# Tuning an antibody Fv against cyanophage Pam3 gp18

The Fv covers a mixed surface on the cyanophage baseplate Pam3 plug gp18 domain-containing protein: a lysine- and proline-bearing loop, a hydrophobic patch, and the C-terminal helix and tail.

Target: MNVFTITDHADQQFGTIINGSRVSLRLRYNPSNDRWSFDLSLDDKPVLQGRRVVTGIDLLAPFEFGIGVMFAAAVKPGSVPDRDALPEGNVRFYHATQEEVDAAISA

Starting Fv: VH: QVQLVQSGAEVKKPGASVKVSCKAFGYTFTDDFIHWVRQAPGQGLEWVGWIDPKDGDTRYAQKFQGRVTMTRDTSISTAYMELSRLRSDDTAVYYCARQRNLPYTFFDSWGQGTMVTVSS VL: DIQMTQSPSSVSASVGDRVTIACQASQYIDIYVNWYQQRPGKAPQLLIYAASNLHSGVPSRFSGSGSGTDFTLTINSLQPEDFATYYCQQYESATITFGGGTKLEIK

Predicted complex (target, then binder):
Amino acid sequence: MNVFTITDHADQQFGTIINGSRVSLRLRYNPSNDRWSFDLSLDDKPVLQGRRVVTGIDLLAPFEFGIGVMFAAAVKPGSVPDRDALPEGNVRFYHATQEEVDAAISA
Amino acid sequence: QVQLVQSGAEVKKPGASVKVSCKAFGYTFTDDFIHWVRQAPGQGLEWVGWIDPKDGDTRYAQKFQGRVTMTRDTSISTAYMELSRLRSDDTAVYYCARQRNLPYTFFDSWGQGTMVTVSS
Amino acid sequence: DIQMTQSPSSVSASVGDRVTIACQASQYIDIYVNWYQQRPGKAPQLLIYAASNLHSGVPSRFSGSGSGTDFTLTINSLQPEDFATYYCQQYESATITFGGGTKLEIK
């Protein structure tokens, strides 16, 4: 599983290559609701905008983009992805293959 | 196969203490959290607290703060919950449950429960 | 602490019926709700995580919905094995709380 590096900037963008596709994420903090959201582009085409970061689910599942699983996970119970938790690492943002997720669930 | 096995039923008098054990099988004990949840006869579920077996960190429900202590022994993959100054309304089945935080957050395995009866 | 108010406390229904169980949080908790089934004399078992996601092996007649403060569990086409007590559980905070339970009884 890969952990995204989240900086202390309220608006940040980073990219990677998954299954031969260029994947770009823009992660933005919204102070009005104390929430992070991300936009996703595949090969420079926007495919998802404003997806709220929550822990404990596959954030990509409803869309079936074919790039595996993206999820957020708390290091200790009760951490939520608020303004400080992602940059401080109390909540981590991951990319994984479905096989890696399935293996971790079975472990 | 993941399994949580708890110690046997206990009968205690008011004012005593009880220590319930929860032995983990089929996974790396220090990777996941252990929660304790109780259920009085005919009643709902009530969370008591959690322990992180990796470092011994704990969190307790406010109702139990000062009366509950959660510990673990990583050499035998066992978590413990001790409840002191028992009273009749502590009579309940006490469950341990594993919380996975990676990849997803939920209680996926529960112990069989330990009946603790507090009576005069 | 976040209070979870569950209704109804009991319901009597027949095999084949559709049943809806409600859970209301005392404050905004996003989607951080799990649902558990407990059969008499048994430990609880996970049904639904993060408001709407079926746990592995849970029949598709179970569904969850909601976000914010109002959540529902729906059972379509009730089966004999579904007669049990159902609990919602919030995990938004470090202190876990459960709803009071809904006992589903055969009519």

All structures and binding outcomes here are computed, not measured. Numbering runs sequentially along each chain. Antibody residues are marked heavy or light, and unmarked residues belong to the target.

Initially, heavy D52, D55 and D57 form salt bridges with the target's K76, while CDR-H3 lies across F71, V101 and I105. Each design is compared with the reference, the best design so far, beginning with the starting Fv.

## CDR-H3 and the hydrophobic patch

Flag on heavy N101I with light H55Y: a large predicted affinity loss. Heavy N101 hydrogen-bonds to the A74 backbone in the reference, while light H55 has no stable contact. The variant cannot be placed reliably, so its contacts offer no explanation.

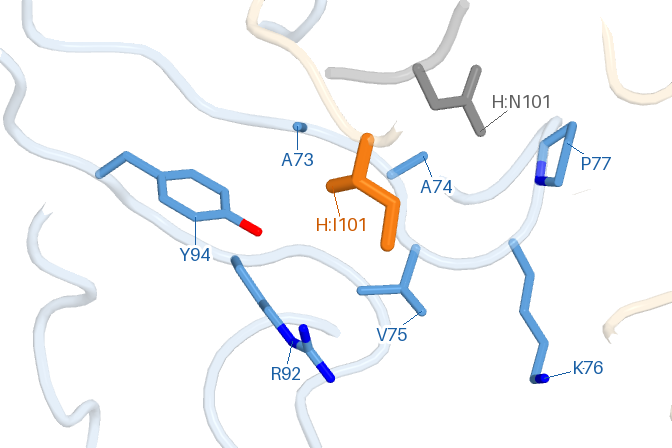
Heavy N101I near A74 and V75, with the old side chain gray, the new one orange and target residues blue. Here and below, any dashes link polar atoms that lie close in one sampled model; a bond that most other predictions lack is treated as absent in the text.

Looking at heavy D55A with heavy R100W, the predicted verdict is strongly unfavorable. The mutations remove a K76 salt bridge and the arginine that hydrogen-bonds to the backbone of A104, I105 and A107. Either loss could matter, but no dependable pose emerges.

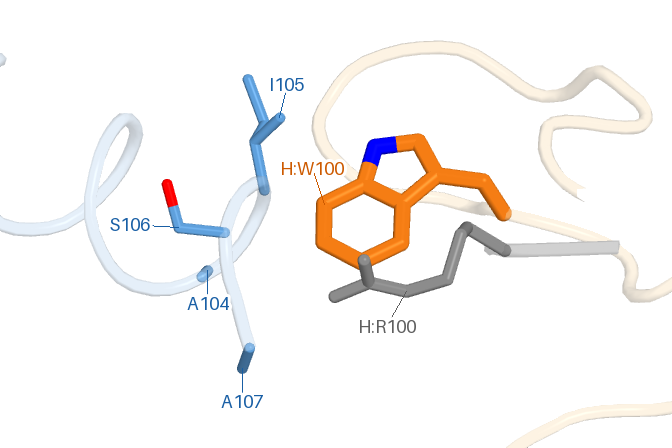
Heavy R100W laid onto the earlier pose, beside A104, I105 and A107.

For heavy N101G, heavy Y104I and light A94S, the modelled interface binds about the same. Glycine loses the A74 hydrogen bond, isoleucine only grazes the patch tyrosine covered, and light 94 stays peripheral. New packing elsewhere, including heavy H35 against P77, may compensate.

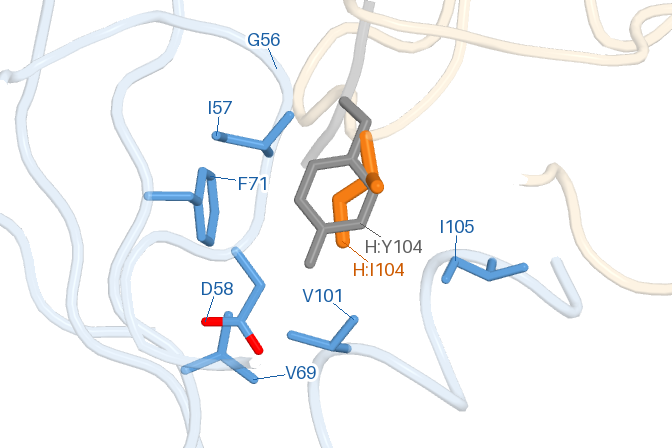
Heavy Y104I among G56, I57, F71, V101 and I105.

Heavy R100F with light E92V makes predicted binding little different. Phenylalanine trades the tail hydrogen bonds for packing on I105, and valine loosens the V80 contact. Arginine thus seems replaceable at heavy 100, though the starting Fv remains the reference.

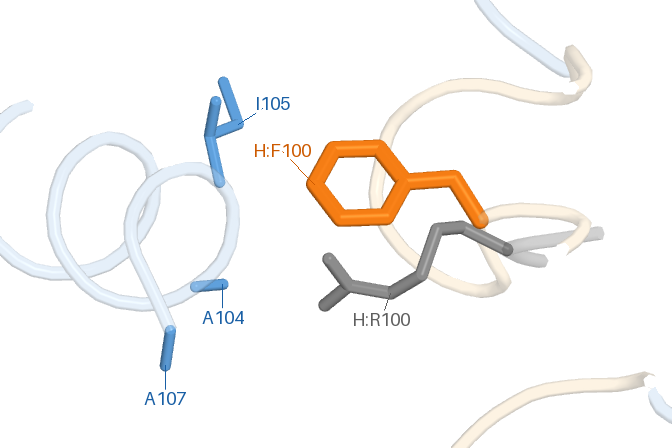
Heavy R100F beside A104, I105 and A107.

Computed affinity following heavy F33N, N101W and P103W turns out lower. Heavy 33 keeps P77 but loses K76, heavy W101 swaps the A74 bond for Y94 packing, and heavy W103 reaches G56 while losing F71 and A104. Two bulky indoles may reshape the loop.

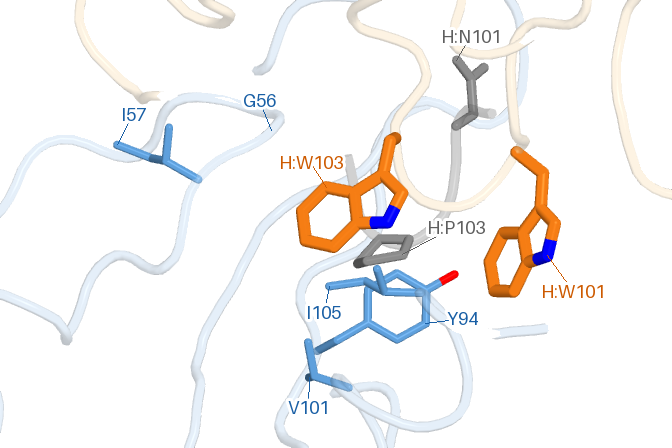
Heavy P103W and N101W near G56, Y94 and I105, with the old binder laid onto the new pose.

With heavy N101F and light E92G, the binder's predicted hold is stronger. Phenylalanine gives up the A74 bond to rest against V75, glycine only brushes V80, and heavy H35 gains P77. Extra nonpolar burial may help, as may removing the glutamate's charge. Both mutations enter the reference.

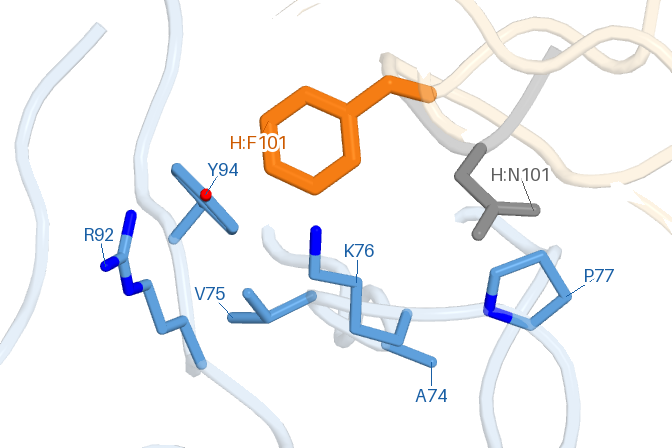
Heavy N101F near A74, V75 and Y94.

## Around the T55 and K76 loops

Flag on heavy P103G with light G92Y: a predicted affinity loss. Glycine makes a backbone hydrogen bond with G56 but surrenders proline's packing on F71, A104 and I105. Light Y92 gains an R35 hydrogen bond and V80 packing, apparently too little to offset a barer, more flexible CDR-H3.

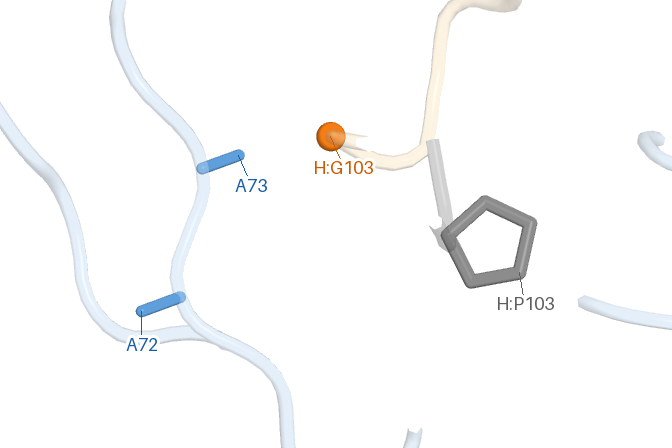
Heavy P103G near A72 and A73, with the old binder laid onto the new pose.

Looking at heavy Q99V with light A94Q, the computed verdict is unfavorable. The shorter valine loses P77, and light Q94 merely skims P77 and G78. Light Y32 also leaves V80, so thinner packing along this target loop is a plausible cause.

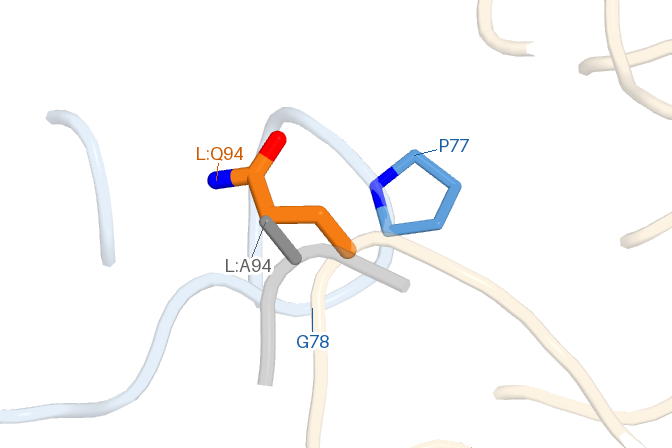
Light A94Q beside P77 and G78.

For heavy F29S, F101L and P103G, the modelled interface binds worse. Heavy 29 has no steady contact either way, leucine loosens the V75 contact, and glycine again exchanges packing for the G56 bond. Heavy R98 and R100 also lose hydrogen bonds to the target's C-terminal end, suggesting effects along the whole loop.

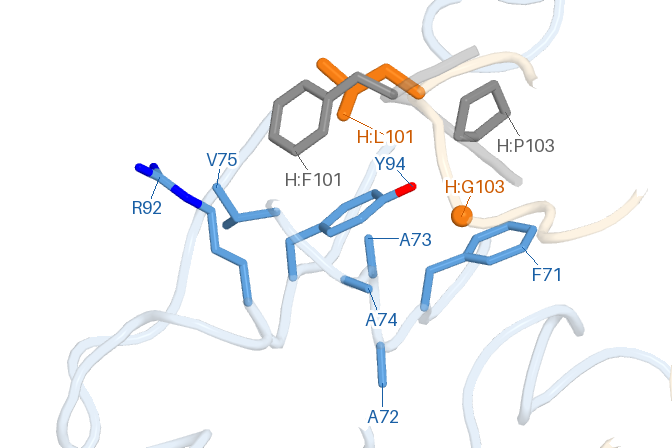
Heavy P103G and F101L near the target's F71, A73, V75 and Y94.

Heavy R100K with light Y32L makes predicted binding weaker. Lysine keeps the backbone bonds to A104 and A107 but loses I105. Light Y32 packs against V54, T55 and V80 and hydrogen-bonds to the T55 backbone; leucine, lacking both ring and hydroxyl, makes only glancing contact.

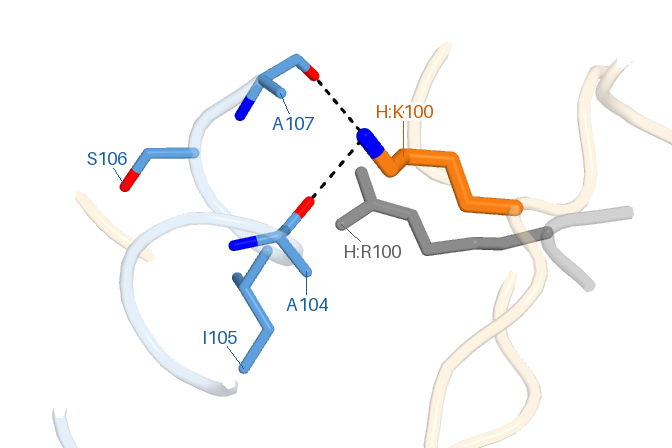
Heavy R100K beside A104, I105 and A107.

Expected affinity following heavy W50V, R98K and Y104L turns out far lower. In the reference, the tryptophan covers K76 and P77, the arginine bonds to the A107 backbone, and the tyrosine spans the hydrophobic patch. No reliable pose results. Since an earlier design tolerates isoleucine at heavy 104, the other two mutations look more suspect.

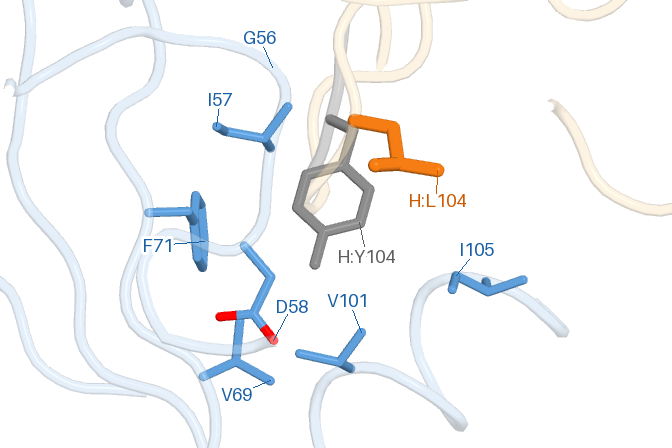
Heavy Y104L among G56, I57, F71, V101 and I105.

With heavy W50A and light N53Y, the modelled hold is weaker. Alanine retains P77 but loses K76, and heavy Q99 slips off P77. Light Y53 turns a faint I57 contact into real packing, which seemingly cannot make up for the missing indole.

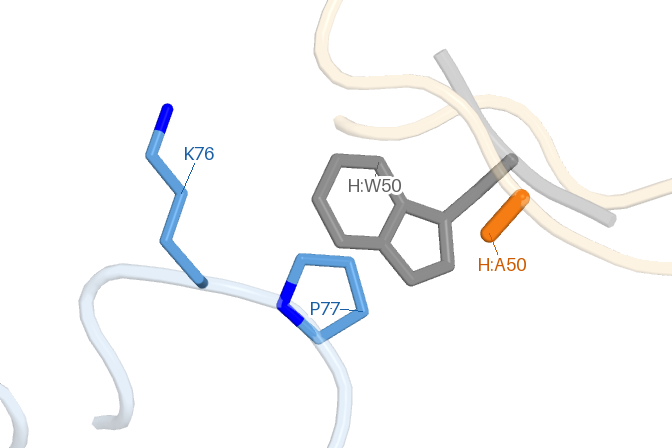
Heavy W50A beside K76 and P77.

## The C-terminal helix and adjoining surface

Flag on heavy R100L, heavy F101L and light G92Y: a predicted affinity gain. Heavy L100 keeps I105 packing without arginine's hydrogen bonds, and heavy L101 sits lightly by V75. Light Y92 bonds to R35 and packs against V80, while light Y49 gains I57 and light Y91 bonds to the T55 backbone.

Broader light-chain contact may explain the gain. Heavy F101L and light G92Y each appear in earlier losing designs alongside heavy P103G, so a poor combination need not condemn every member. All three mutations join the reference.

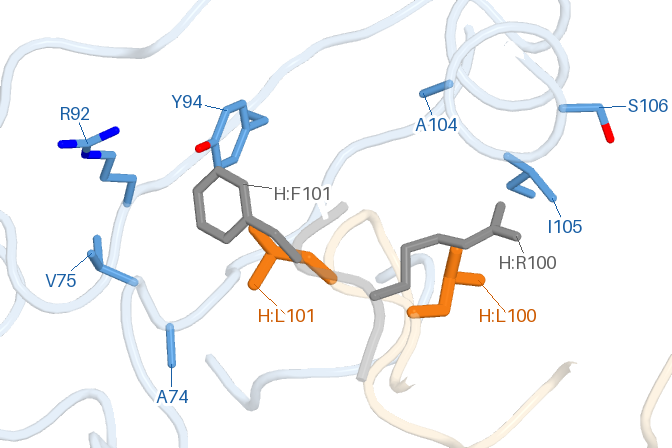
Heavy F101L and R100L near the target's V75, Y94, A104 and I105.

Looking at heavy P103G with heavy F106P, the predicted verdict is unfavorable. Proline's packing on F71 and V101 gives way to faint glycine contacts, and light Y91 loses its T55 bond. Heavy 106 has no stable target contact in either form, though proline there could distort the loop base.

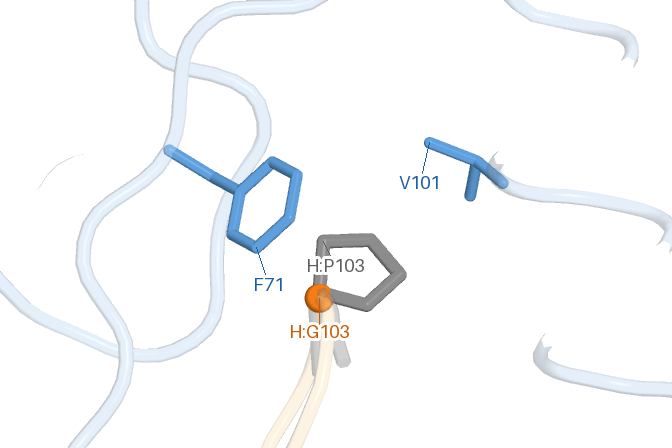
Heavy P103G beside F71 and V101.

For heavy F29S with heavy Y104P, the modelled interface binds better. Direct contacts don't explain it: heavy 29 stays off the target, and heavy 104 only brushes G56 and I105 before and after. Elsewhere, heavy Q1 gains a backbone bond with A103, and heavy Y27 settles against A103 and A104. Altered loop shapes may bring them to the helix. Both mutations carry forward.

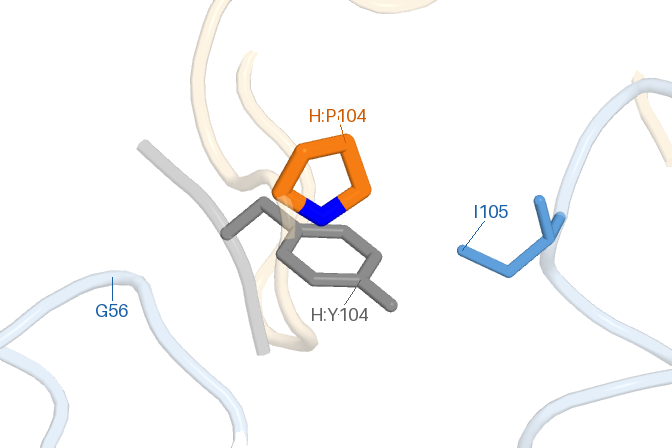
Heavy Y104P beside G56 and I105.

Combining heavy P103L, heavy P104Y and light I31N makes predicted binding much weaker. Leucine keeps F71 but shifts from G56 and I57 toward the helix, tyrosine meets I105, and asparagine largely releases V54. Heavy Q1 and Y27 lose their helix contacts, so new local packing may come at the expense of overall fit.

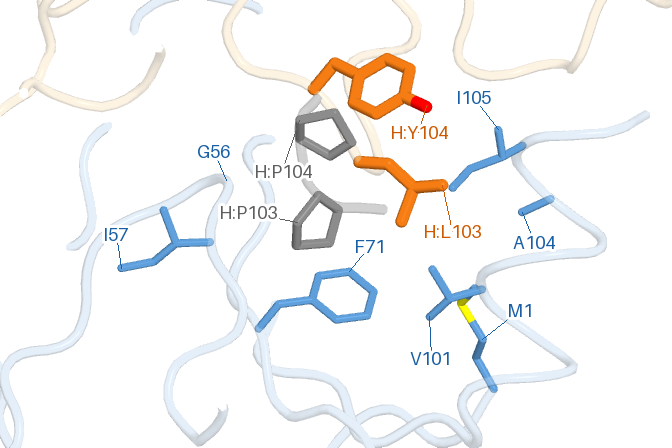
Heavy P103L and P104Y among the target's G56, F71, V101 and I105.

Computed affinity following heavy R98I and L102Y turns out far lower. Isoleucine cannot supply arginine's hydrogen bond to the A104 backbone, and tyrosine keeps F71 but loses M1 and V101. Heavy Q1 and Y27 slide toward the tail, and heavy K54 approaches the target's K76, possibly adding charge repulsion.

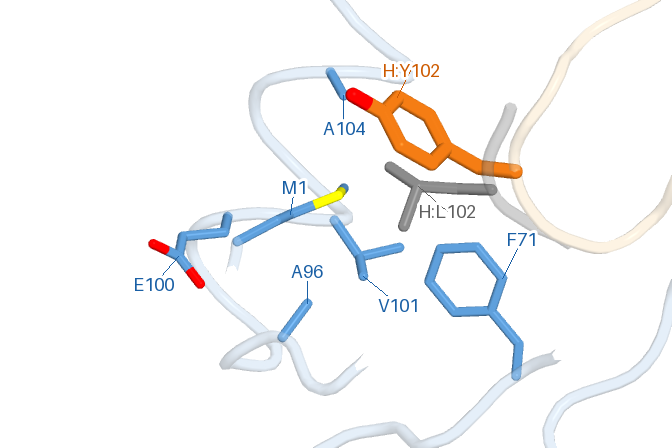
Heavy L102Y near M1, F71, V101 and A104.

## What this surface wants

The best design carries heavy F29S, R100L, N101L and Y104P plus light E92Y. It is predicted to bind far better than the start, with a confidently modelled interface.

Final Fv: VH: QVQLVQSGAEVKKPGASVKVSCKAFGYTSTDDFIHWVRQAPGQGLEWVGWIDPKDGDTRYAQKFQGRVTMTRDTSISTAYMELSRLRSDDTAVYYCARQLLLPPTFFDSWGQGTMVTVSS VL: DIQMTQSPSSVSASVGDRVTIACQASQYIDIYVNWYQQRPGKAPQLLIYAASNLHSGVPSRFSGSGSGTDFTLTINSLQPEDFATYYCQQYYSATITFGGGTKLEIK

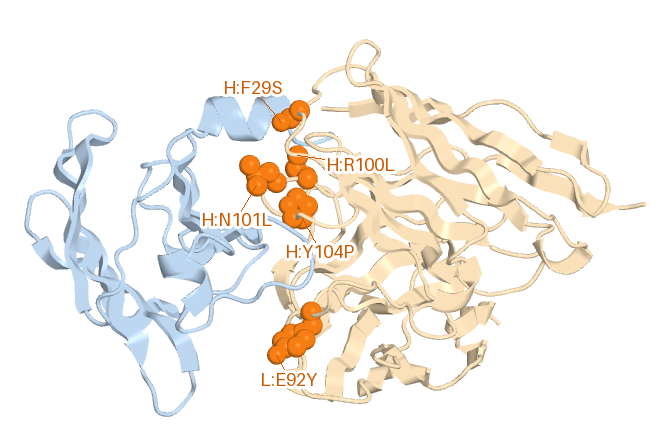
The final complex, with the target pale blue, the binder pale orange and changed side chains as orange spheres.

Because every design combines mutations, preferences at single positions are inferences. At the K76–P77 loop, the predictions favor acidic heavy D52, D55 and D57 around the lysine, backed by aromatic heavy F33 and W50. Over the F71 patch, they favor compact nonpolar side chains: heavy L101, L102 and P103.

At the helix, the favored arrangement has heavy R98 bonding to the backbone, with heavy Q1 and Y27 alongside. On the light chain, it pairs light D30 with R52, sets light I31 against V54, and spreads tyrosines at light 32, 49, 91 and 92 over T55, I57 and V80.

Heavy 100, 101 and 104 accept several side chains, depending on their partners. The predictions argue against replacing heavy P103, R98 or W50, since each of the repeated attempts falls behind its reference. With thinner evidence, they also discourage enlarging heavy L102 or removing the ring of light Y32.